Q: The target is ubiquitin-like protein 5, a small eukaryotic protein with a ubiquitin-like fold; the binder is a nanobody. What part of the target does it cover?
Target sequence: MIEVVCNDRLGKKARIKCNTDDTIRDLKKLIAAQTGTRWNKIVLKKWYTIFKDHISLGDYEIHYGMNLELYYQKNRIPSSCPSPSSHPHFPH
Starting nanobody sequence: DVQLQESGGGSVQAGGSLTLSCTASGLKNLHNAMGWYRQAPGKERELIATILSRGPPVYKDSVQGRFIITRDNTGDNTKSTVTLQMNRLKPEDTAVYYCNTEDSYDERETWGQGTRVTVSS

The two are predicted to dock like this:
């Protein structure tokens, strides 16, 4: 169990408890629940590294109390067309 | 394939409690996030609680301290059950509540059918 500190550009901090075998995607989902943002709009960085979703915190050597940089982006258009897909990501 | 079975919705007066349950079956492993979303009439669906296979849950501020999500991964690696204990319910908690599972390693996600919760003043 580690605690990471995610800082946005406005200096707001999110303190998240997680495990080193959790993925960056998992961490984004935890941040999303706490901050009210959508997980897939979240970008996490440290210095020049943009953390990839499917990689574990341990593989990036993220440790207790590490400060991560939190940025937000708009969802990318899922295909090549500005007309959005009629297939929502929600089931049923 | 992954299937979600939700239960526990209904009507209750303000100040009351309800417990929602969601069982995911057909999982390949337990490396996933499970959570609860809700959608009030005329509003967008919002994430209110998330729990990984291990570790503490995380809540949206508006439900922190009133709602409790727990996860039970007993049995083999193909099933997981989450519950949402909702206490001190308010009329603004009225919504359709959806259970969701999201894989840790790929972009697969599965949603429940939704269960309605109505809180009367």
């Amino acid at each position: 169990m580690i605690e990471v500190v995610c800082n946005d550009r406005l200096g707001k901090k999110a303190r998240i408890k997680c495990n080193t075998d959790d993925t960056i995607r998992d961490l984004k989902k935890l941040i999303a629940a706490q901050t009210g943002t959508r997980w897939n709009k979240i970008v996490l960085k440290k210095w020049y590294t943009i953390f990839k979703d499917h990689i574990s915190l341990g593989d990036y050597e993220i440790h207790y109390g590490m400060n991560l940089e939190l940025y937000y982006q708009k969802n990318r258009i899922p295909s090549s067309c500005p007309s959005p897909s009629s297939h929502p990501h929600f089931p049923h | 394939d992954v299937q979600l079975q939700e239960s526990g919705g209904g009507s209750v007066q303000a100040g009351g409690s309800l417990t929602l349950s969601c069982t995911a079956s057909g999982l390949k492993n337990l490396h996933n996030a499970m959570g609860w979303y809700r959608q009030a009439p005329g509003k967008e669906r919002e994430l209110i609680a998330t729990i990984l296979s291990r570790g503490p849950p995380v809540y949206k501020d508006s439900v922190q301290g009133r709602f409790i999500i727990t996860r039970d991964n007993t049995g083999d690696n193909t099933k997981s059950t989450v519950t949402l204990q909702m206490n001190r319910l308010k009329p603004e908690d009225t919504a359709v509540y959806y259970c969701n599972t999201e894989d840790s390693y790929d972009e697969r996600e599965t949603w429940g059918q939704g269960t309605r919760v109505t809180v009367s003043s």

A: It covers a helix and the loops beside it. The target's R25, D26, K29, L30, A32, A33 and Q34 line the helical part, with W39 in another helical stretch. K17 lies on a strand, and M1, N19, D21, D22, T23, R38, D53 and H54 are in loops. The surface is therefore mixed: positive and negative side chains around a small greasy patch. The nanobody reaches it mainly through CDR2 and CDR3. Its residues are numbered straight along the chain, not by an antibody scheme. Nothing described here has been made or tested in a laboratory; the structures and the binding effects are all computed.

Q: The first candidate changes S to T at position 104, in CDR3. What does that do?

A: It ranks far worse in the prediction, so the starting design stays the current lead. The binder's S104 holds the target through its backbone, hydrogen-bonded to T23 and R25, and also hydrogen-bonds to D26. With T104 the model settles on no reliable pose. Threonine keeps the hydroxyl but adds a methyl group, so the likely problem is extra bulk in a tight spot.

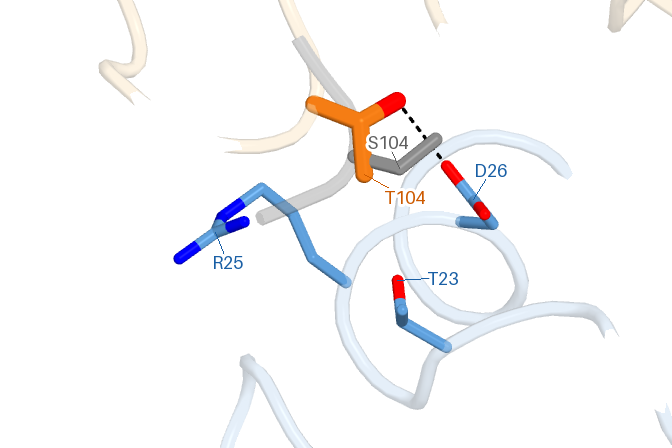
Close-up of S to T at position 104, with the old side chain in gray, the new one in orange and the target's T23, R25 and D26 in blue. Only one of the repeated predictions is pictured each time, with dashes for its possible hydrogen bonds; the discussion ignores those that don't recur across predictions.

Q: Next, Y to W at position 59, at the end of CDR2?

A: This candidate comes out behind in the prediction, and Y59 stays. Both the old tyrosine and the new tryptophan only graze the target's A33 and Q34. The contacts are the same before and after, so they don't explain the drop.

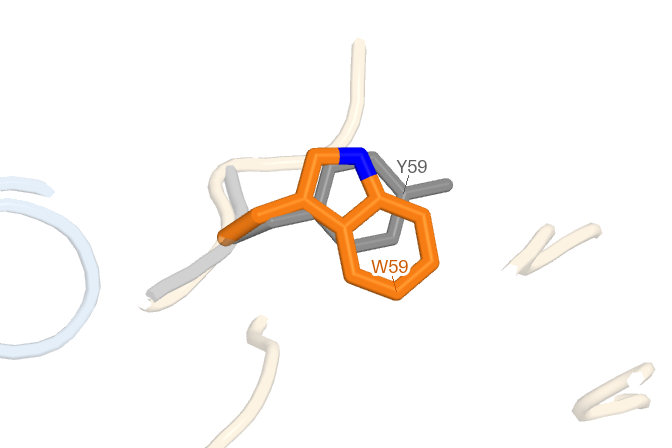
Close-up of Y to W at position 59, where no target residue is close enough to be drawn.

Q: And L to H at position 52, in the middle of CDR2?

A: The modelled interaction gets much weaker, and the substitution is dropped. The binder's L52 rests against the target's L30 and D26. Once histidine replaces it, no dependable pose remains. Histidine is more polar than leucine, which probably makes it a poorer partner for the greasy L30.

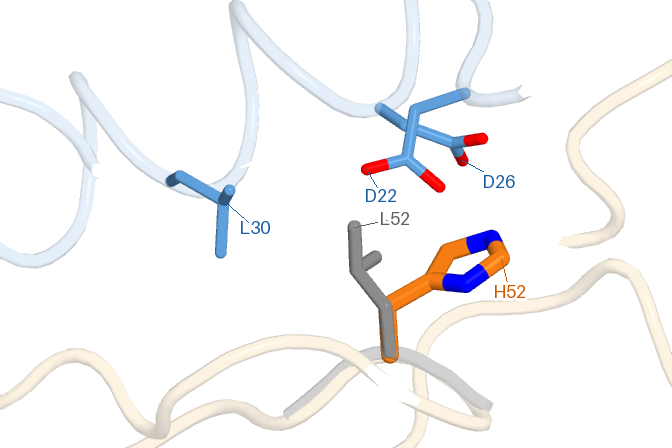
Close-up of L to H at position 52, the variant laid onto the earlier design's pose, with the target's D22, D26 and L30.

Q: What about R to G at position 54, also in CDR2?

A: It is far inferior by the score, so R54 stays. That arginine pairs its positive charge with the target's D21 and lies against N19. Glycine has no side chain to do either, and the model finds no convincing pose. Losing the charge pair is the plausible cause.

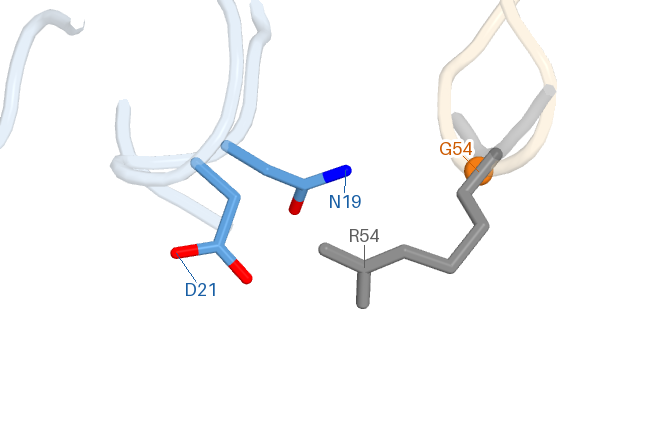
Close-up of R to G at position 54, with the target's N19 and D21.

Q: The next candidate takes V to I at position 58, near the end of CDR2. How does it fare?

A: It ranks far worse, and V58 is kept. The binder's valine nestles against the target's L30, A33 and Q34, whereas the isoleucine version has no trustworthy pose to inspect. Isoleucine is only slightly larger and just as greasy. Crowding is possible, but the contacts don't account for so large a fall.

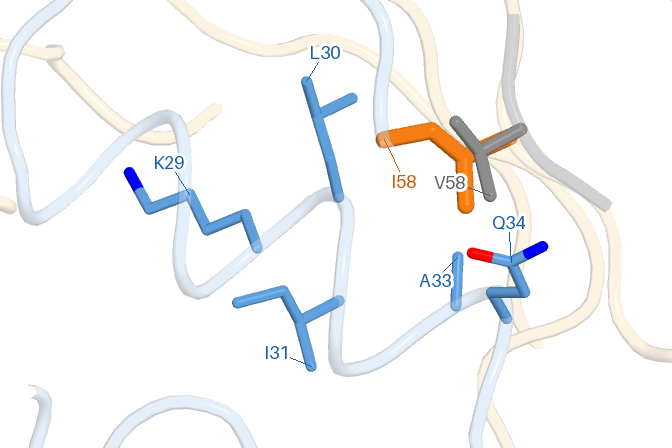
Close-up of V to I at position 58, the variant laid onto the earlier design's pose, with the target's K29, L30, I31, A33 and Q34.

Q: Then E to D at position 102, in CDR3?

A: The modelled interaction gets stronger, and D102 is carried forward into the current lead. E102 pairs with the target's K29 by charge and also hydrogen-bonds to it through its backbone. D102 gives up that backbone bond but pairs with both R25 and K29. Nearby, the binder's D103 and S104 lose backbone hydrogen bonds, and its E107 now sits close to the target's D53, which has the same charge. So the gain comes with costs; the shorter acid may simply fit better here.

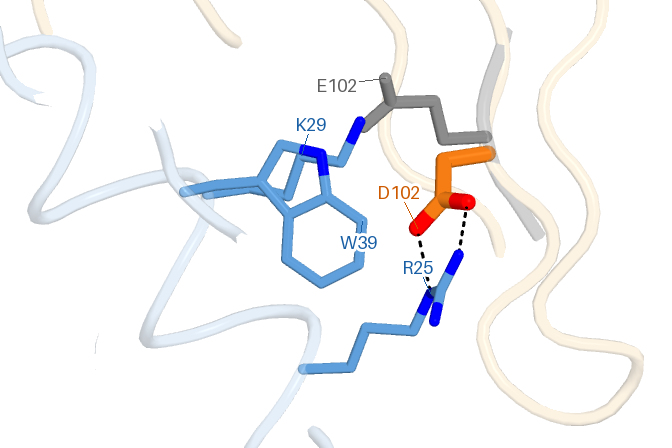
Close-up of E to D at position 102, with the target's R25, K29 and W39.

Q: On that lead, Y to R at position 105, in CDR3?

A: The prediction puts it level with the current lead, so it isn't adopted. Y105 packs against the target's T23. R105 still does, and its side chain adds a hydrogen bond to the backbone of D21. Elsewhere, the binder's A33 lets go of the target's K29, and D102 comes near D26, another acid. The gains and losses may cancel out.

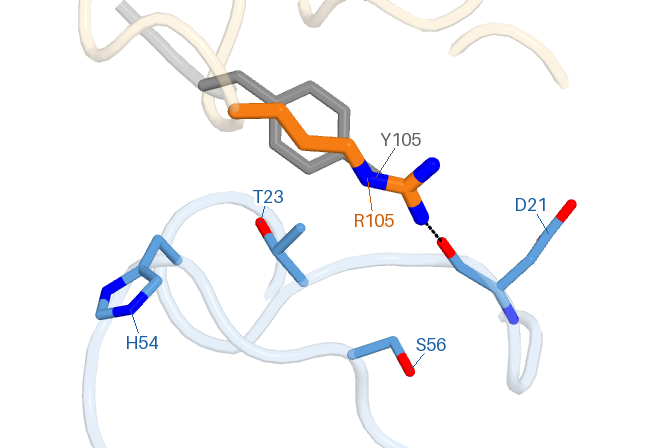
Close-up of Y to R at position 105, with the target's D21, T23, H54 and S56.

Q: Now a paired candidate: V to A at position 58, with E to G at position 107 in CDR3?

A: This pair comes out ahead in the prediction, and both substitutions join the current lead. A58 keeps only the L30 part of valine's contacts, giving up A33 and Q34. E107 had touched R25, with a backbone hydrogen bond to it, but sat near the like-charged D53; G107 scarcely meets the target. The binder's S104 regains its backbone bond to T23, while T50 loses touch with K29. Relief from the repulsion at D53 may help, but the two changes came together and can't be credited separately.

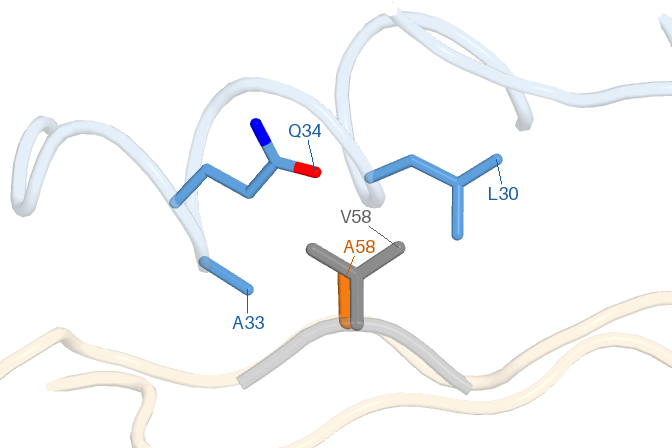
Close-up of V to A at position 58, with the target's L30, A33 and Q34.

Q: Another pair: A to Y at position 58 and E to I at position 109, in CDR3?

A: The predicted ranking is about the same, so neither is kept. Y58 reaches much more than A58 did: it packs on the target's M1, K17, C18 and L30, and hydrogen-bonds with N19 and D22. I109, however, gives up E109's charge pair with K29 and only brushes T37. The whole pose also shifts. The new contacts may be offset by the lost charge pair, though the pairing leaves that unsettled.

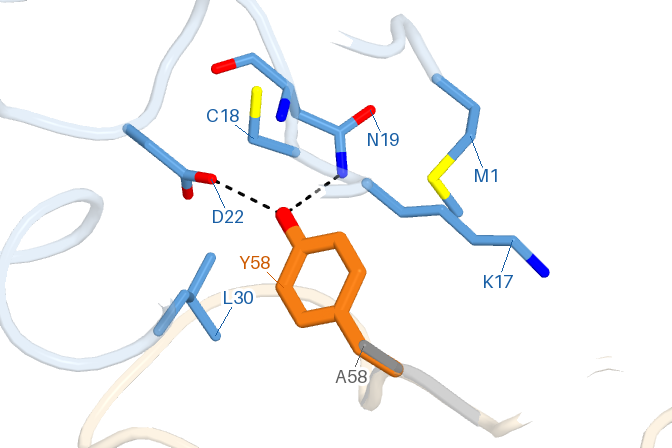
Close-up of A to Y at position 58, the old binder laid onto the new pose, with the target's M1, K17, C18, N19, D22 and L30.

Q: Back to position 52: L to P?

A: It is far inferior by the score, and L52 stays. In the current lead, this leucine packs on the target's D22, D26 and L30. With proline, the model offers no pose it can stand behind. Proline is rigid and reaches less far than leucine, so it probably can't fill the same space.

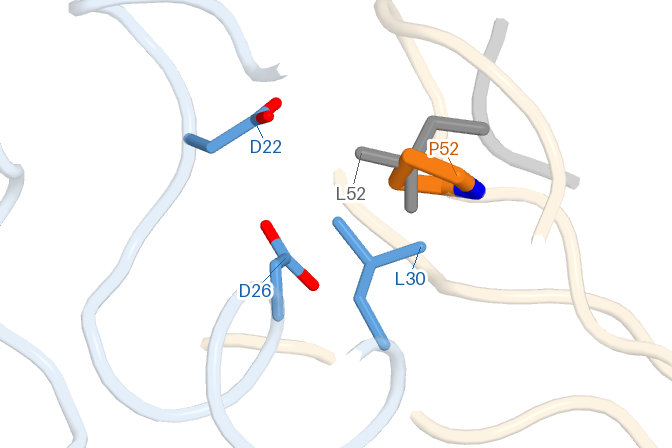
Close-up of L to P at position 52, with the target's D22, D26 and L30.

Q: And L to F at the same position?

A: The modelled interaction again becomes far weaker, and the lead is unchanged. Phenylalanine is greasy, as leucine is, yet no reliable pose survives. Greasiness alone therefore doesn't seem to be enough; the bulky, flat ring is probably the wrong shape for this spot.

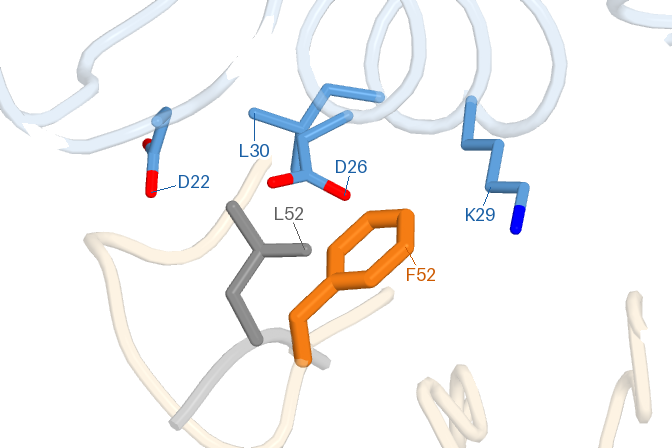
Close-up of L to F at position 52, with the target's D22, D26, K29 and L30.

Q: Next, L to R at position 30 in CDR1, together with D to I at position 106 in CDR3?

A: The prediction hardly moves, and the current lead stands. The binder's residue 30 makes no lasting contact with the target as either leucine or arginine. D106 only skims the target's R25, and I106 loses even that. With so little contact at stake, a flat result is unsurprising.

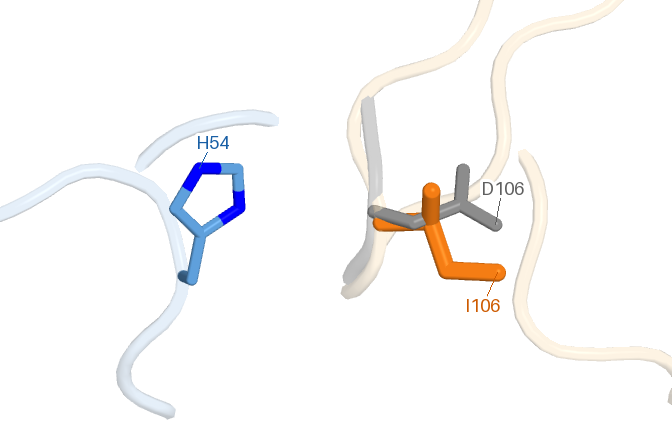
Close-up of D to I at position 106, with the target's H54.

Q: Position 105 again, this time Y to W?

A: This candidate ranks worse, so Y105 remains. W105 still packs on the target's T23, but the backbone hydrogen bond that Y105 makes to R25 is gone. The larger ring may push the loop slightly out of place.

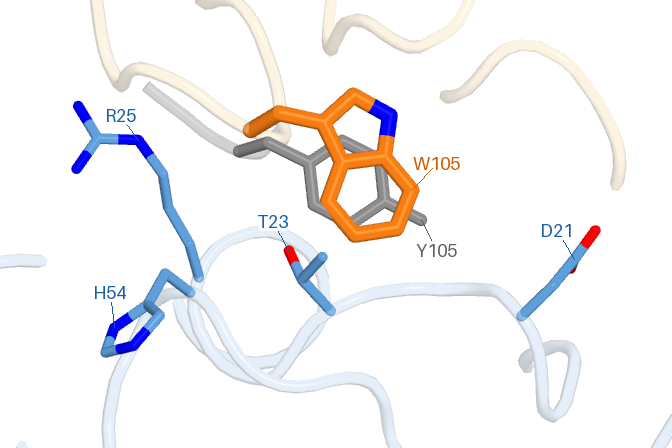
Close-up of Y to W at position 105, with the target's D21, T23, R25 and H54.

Q: What does N to Q at position 100, at the start of CDR3, do?

A: It makes no real difference to the predicted ranking, and N100 is retained. Asparagine merely comes near the target's K29, while the longer glutamine hydrogen-bonds to it. Meanwhile the binder's E109 trades its charge pair with K29 for a hydrogen bond to W39. One polar contact may be making up for another.

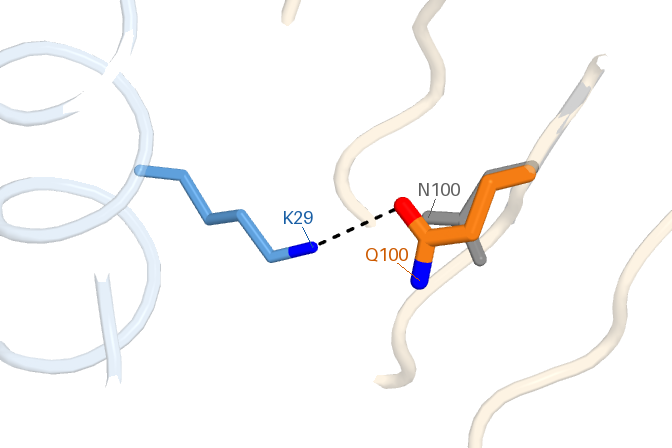
Close-up of N to Q at position 100, with the target's K29.

Q: Position 102 once more: D to N?

A: It is superior by the score, and N102 enters the current lead. D102 packs on the target's K29 and pairs with its charge; N102 keeps the packing but not the pair. Nothing in the contacts shows why that should help. Asparagine is about the same size but neutral, so a negative charge seems not to be needed here.

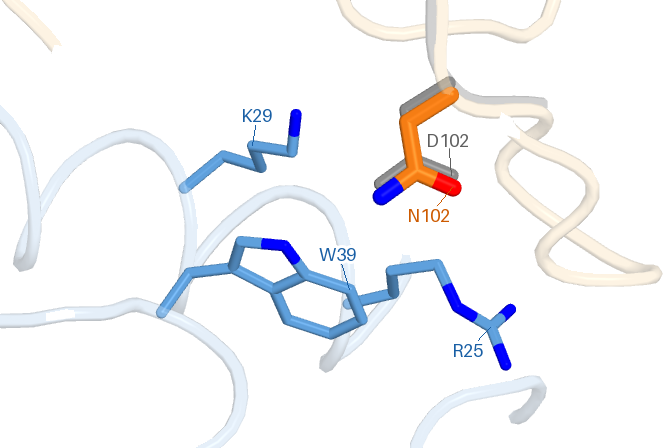
Close-up of D to N at position 102, with the target's R25, K29 and W39.

Q: And S to L at position 104?

A: The modelled interaction gets far weaker, and S104 stays. The serine has backbone hydrogen bonds to the target's T23 and R25, packing on T23 and a hydrogen bond to D26. Leucine is bulkier and its side chain can't hydrogen-bond, and no credible pose is left. Added bulk is the likely trouble, perhaps made worse by the lost polarity.

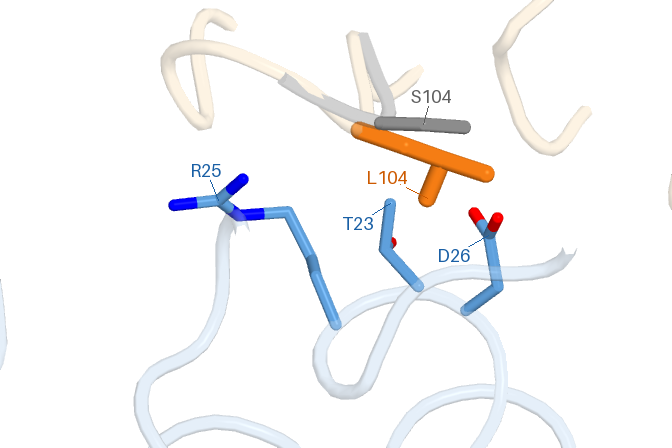
Close-up of S to L at position 104, the variant laid onto the earlier design's pose, with the target's T23, R25 and D26.

Q: Y to K at position 105?

A: It ranks level with the current lead and isn't taken up. K105 keeps the backbone hydrogen bond to the target's R25 but loses tyrosine's packing on T23. That packing may therefore contribute little.

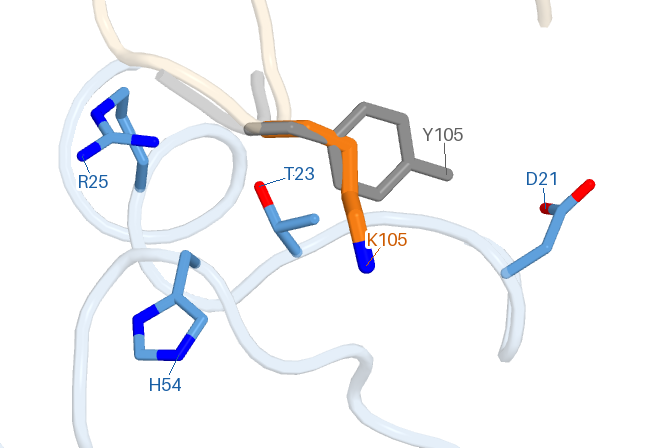
Close-up of Y to K at position 105, with the target's D21, T23, R25 and H54.

Q: And P to I at position 56, in CDR2?

A: This one comes out behind in the prediction, so P56 is kept. Proline packs on the target's M1 and K17. Isoleucine holds on to K17 and adds C18 and L30, but leaves M1, and the binder's L52 loses its contact with D22. The new greasy contacts may not repay that disturbance.

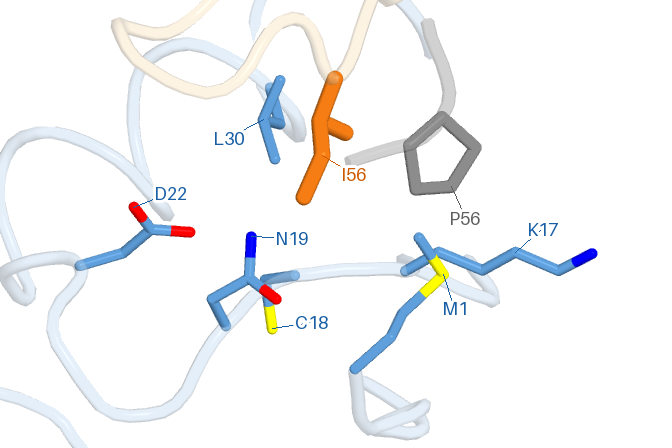
Close-up of P to I at position 56, with the target's M1, K17, C18, N19, D22 and L30.

Q: Which design is best overall, then?

A: The one carrying V to A at position 58, E to N at position 102 and E to G at position 107. It ranks far better than the start in the prediction, though its modelled interface is only moderately certain.
Final nanobody sequence: DVQLQESGGGSVQAGGSLTLSCTASGLKNLHNAMGWYRQAPGKERELIATILSRGPPAYKDSVQGRFIITRDNTGDNTKSTVTLQMNRLKPEDTAVYYCNTNDSYDGRETWGQGTRVTVSS

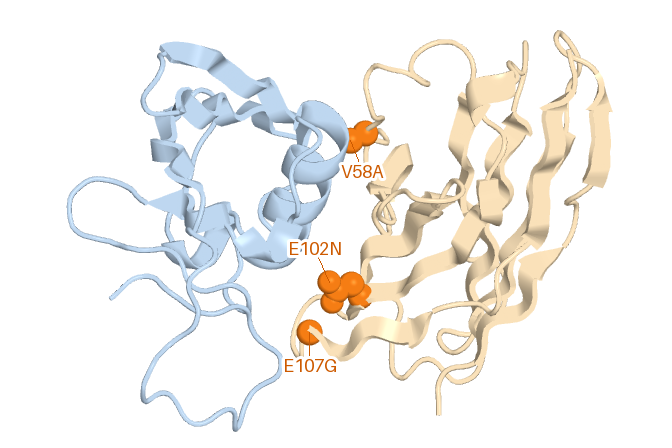
The whole final complex, with the target in pale blue, the binder in pale orange and the side chains that differ from the start as orange spheres.

Q: What does this target seem to want from a binder?

A: The predictions favor a CDR2 that keeps leucine at position 52, against the target's L30, D22 and D26; histidine, proline and phenylalanine all fail badly there. They favor arginine at 54, facing the acid D21, over glycine, and proline at 56 over isoleucine. At 58, isoleucine is to be avoided. Small alanine does well, but only as part of a pair, and tyrosine holds level in a shifted pose, also as part of a pair.

In CDR3, position 104 calls for serine: small, and hydrogen-bonded to T23, R25 and D26. Even one extra methyl group is heavily penalized. Position 102, beside K29, favors a short side chain, and the neutral asparagine ranks above the acid. Position 105 accepts tyrosine, arginine or lysine, but tryptophan is best avoided. Glycine at 107 removes an acid from near D53, a sensible change whose own share of the gain remains unknown.

Tyrosine is also preferred over tryptophan at 59, for reasons the contacts don't show. Position 100 takes asparagine or glutamine equally well. Other modelled contacts, such as the binder's E44 with R38 and L47 with A32 and A33, were never varied, so their importance is still open.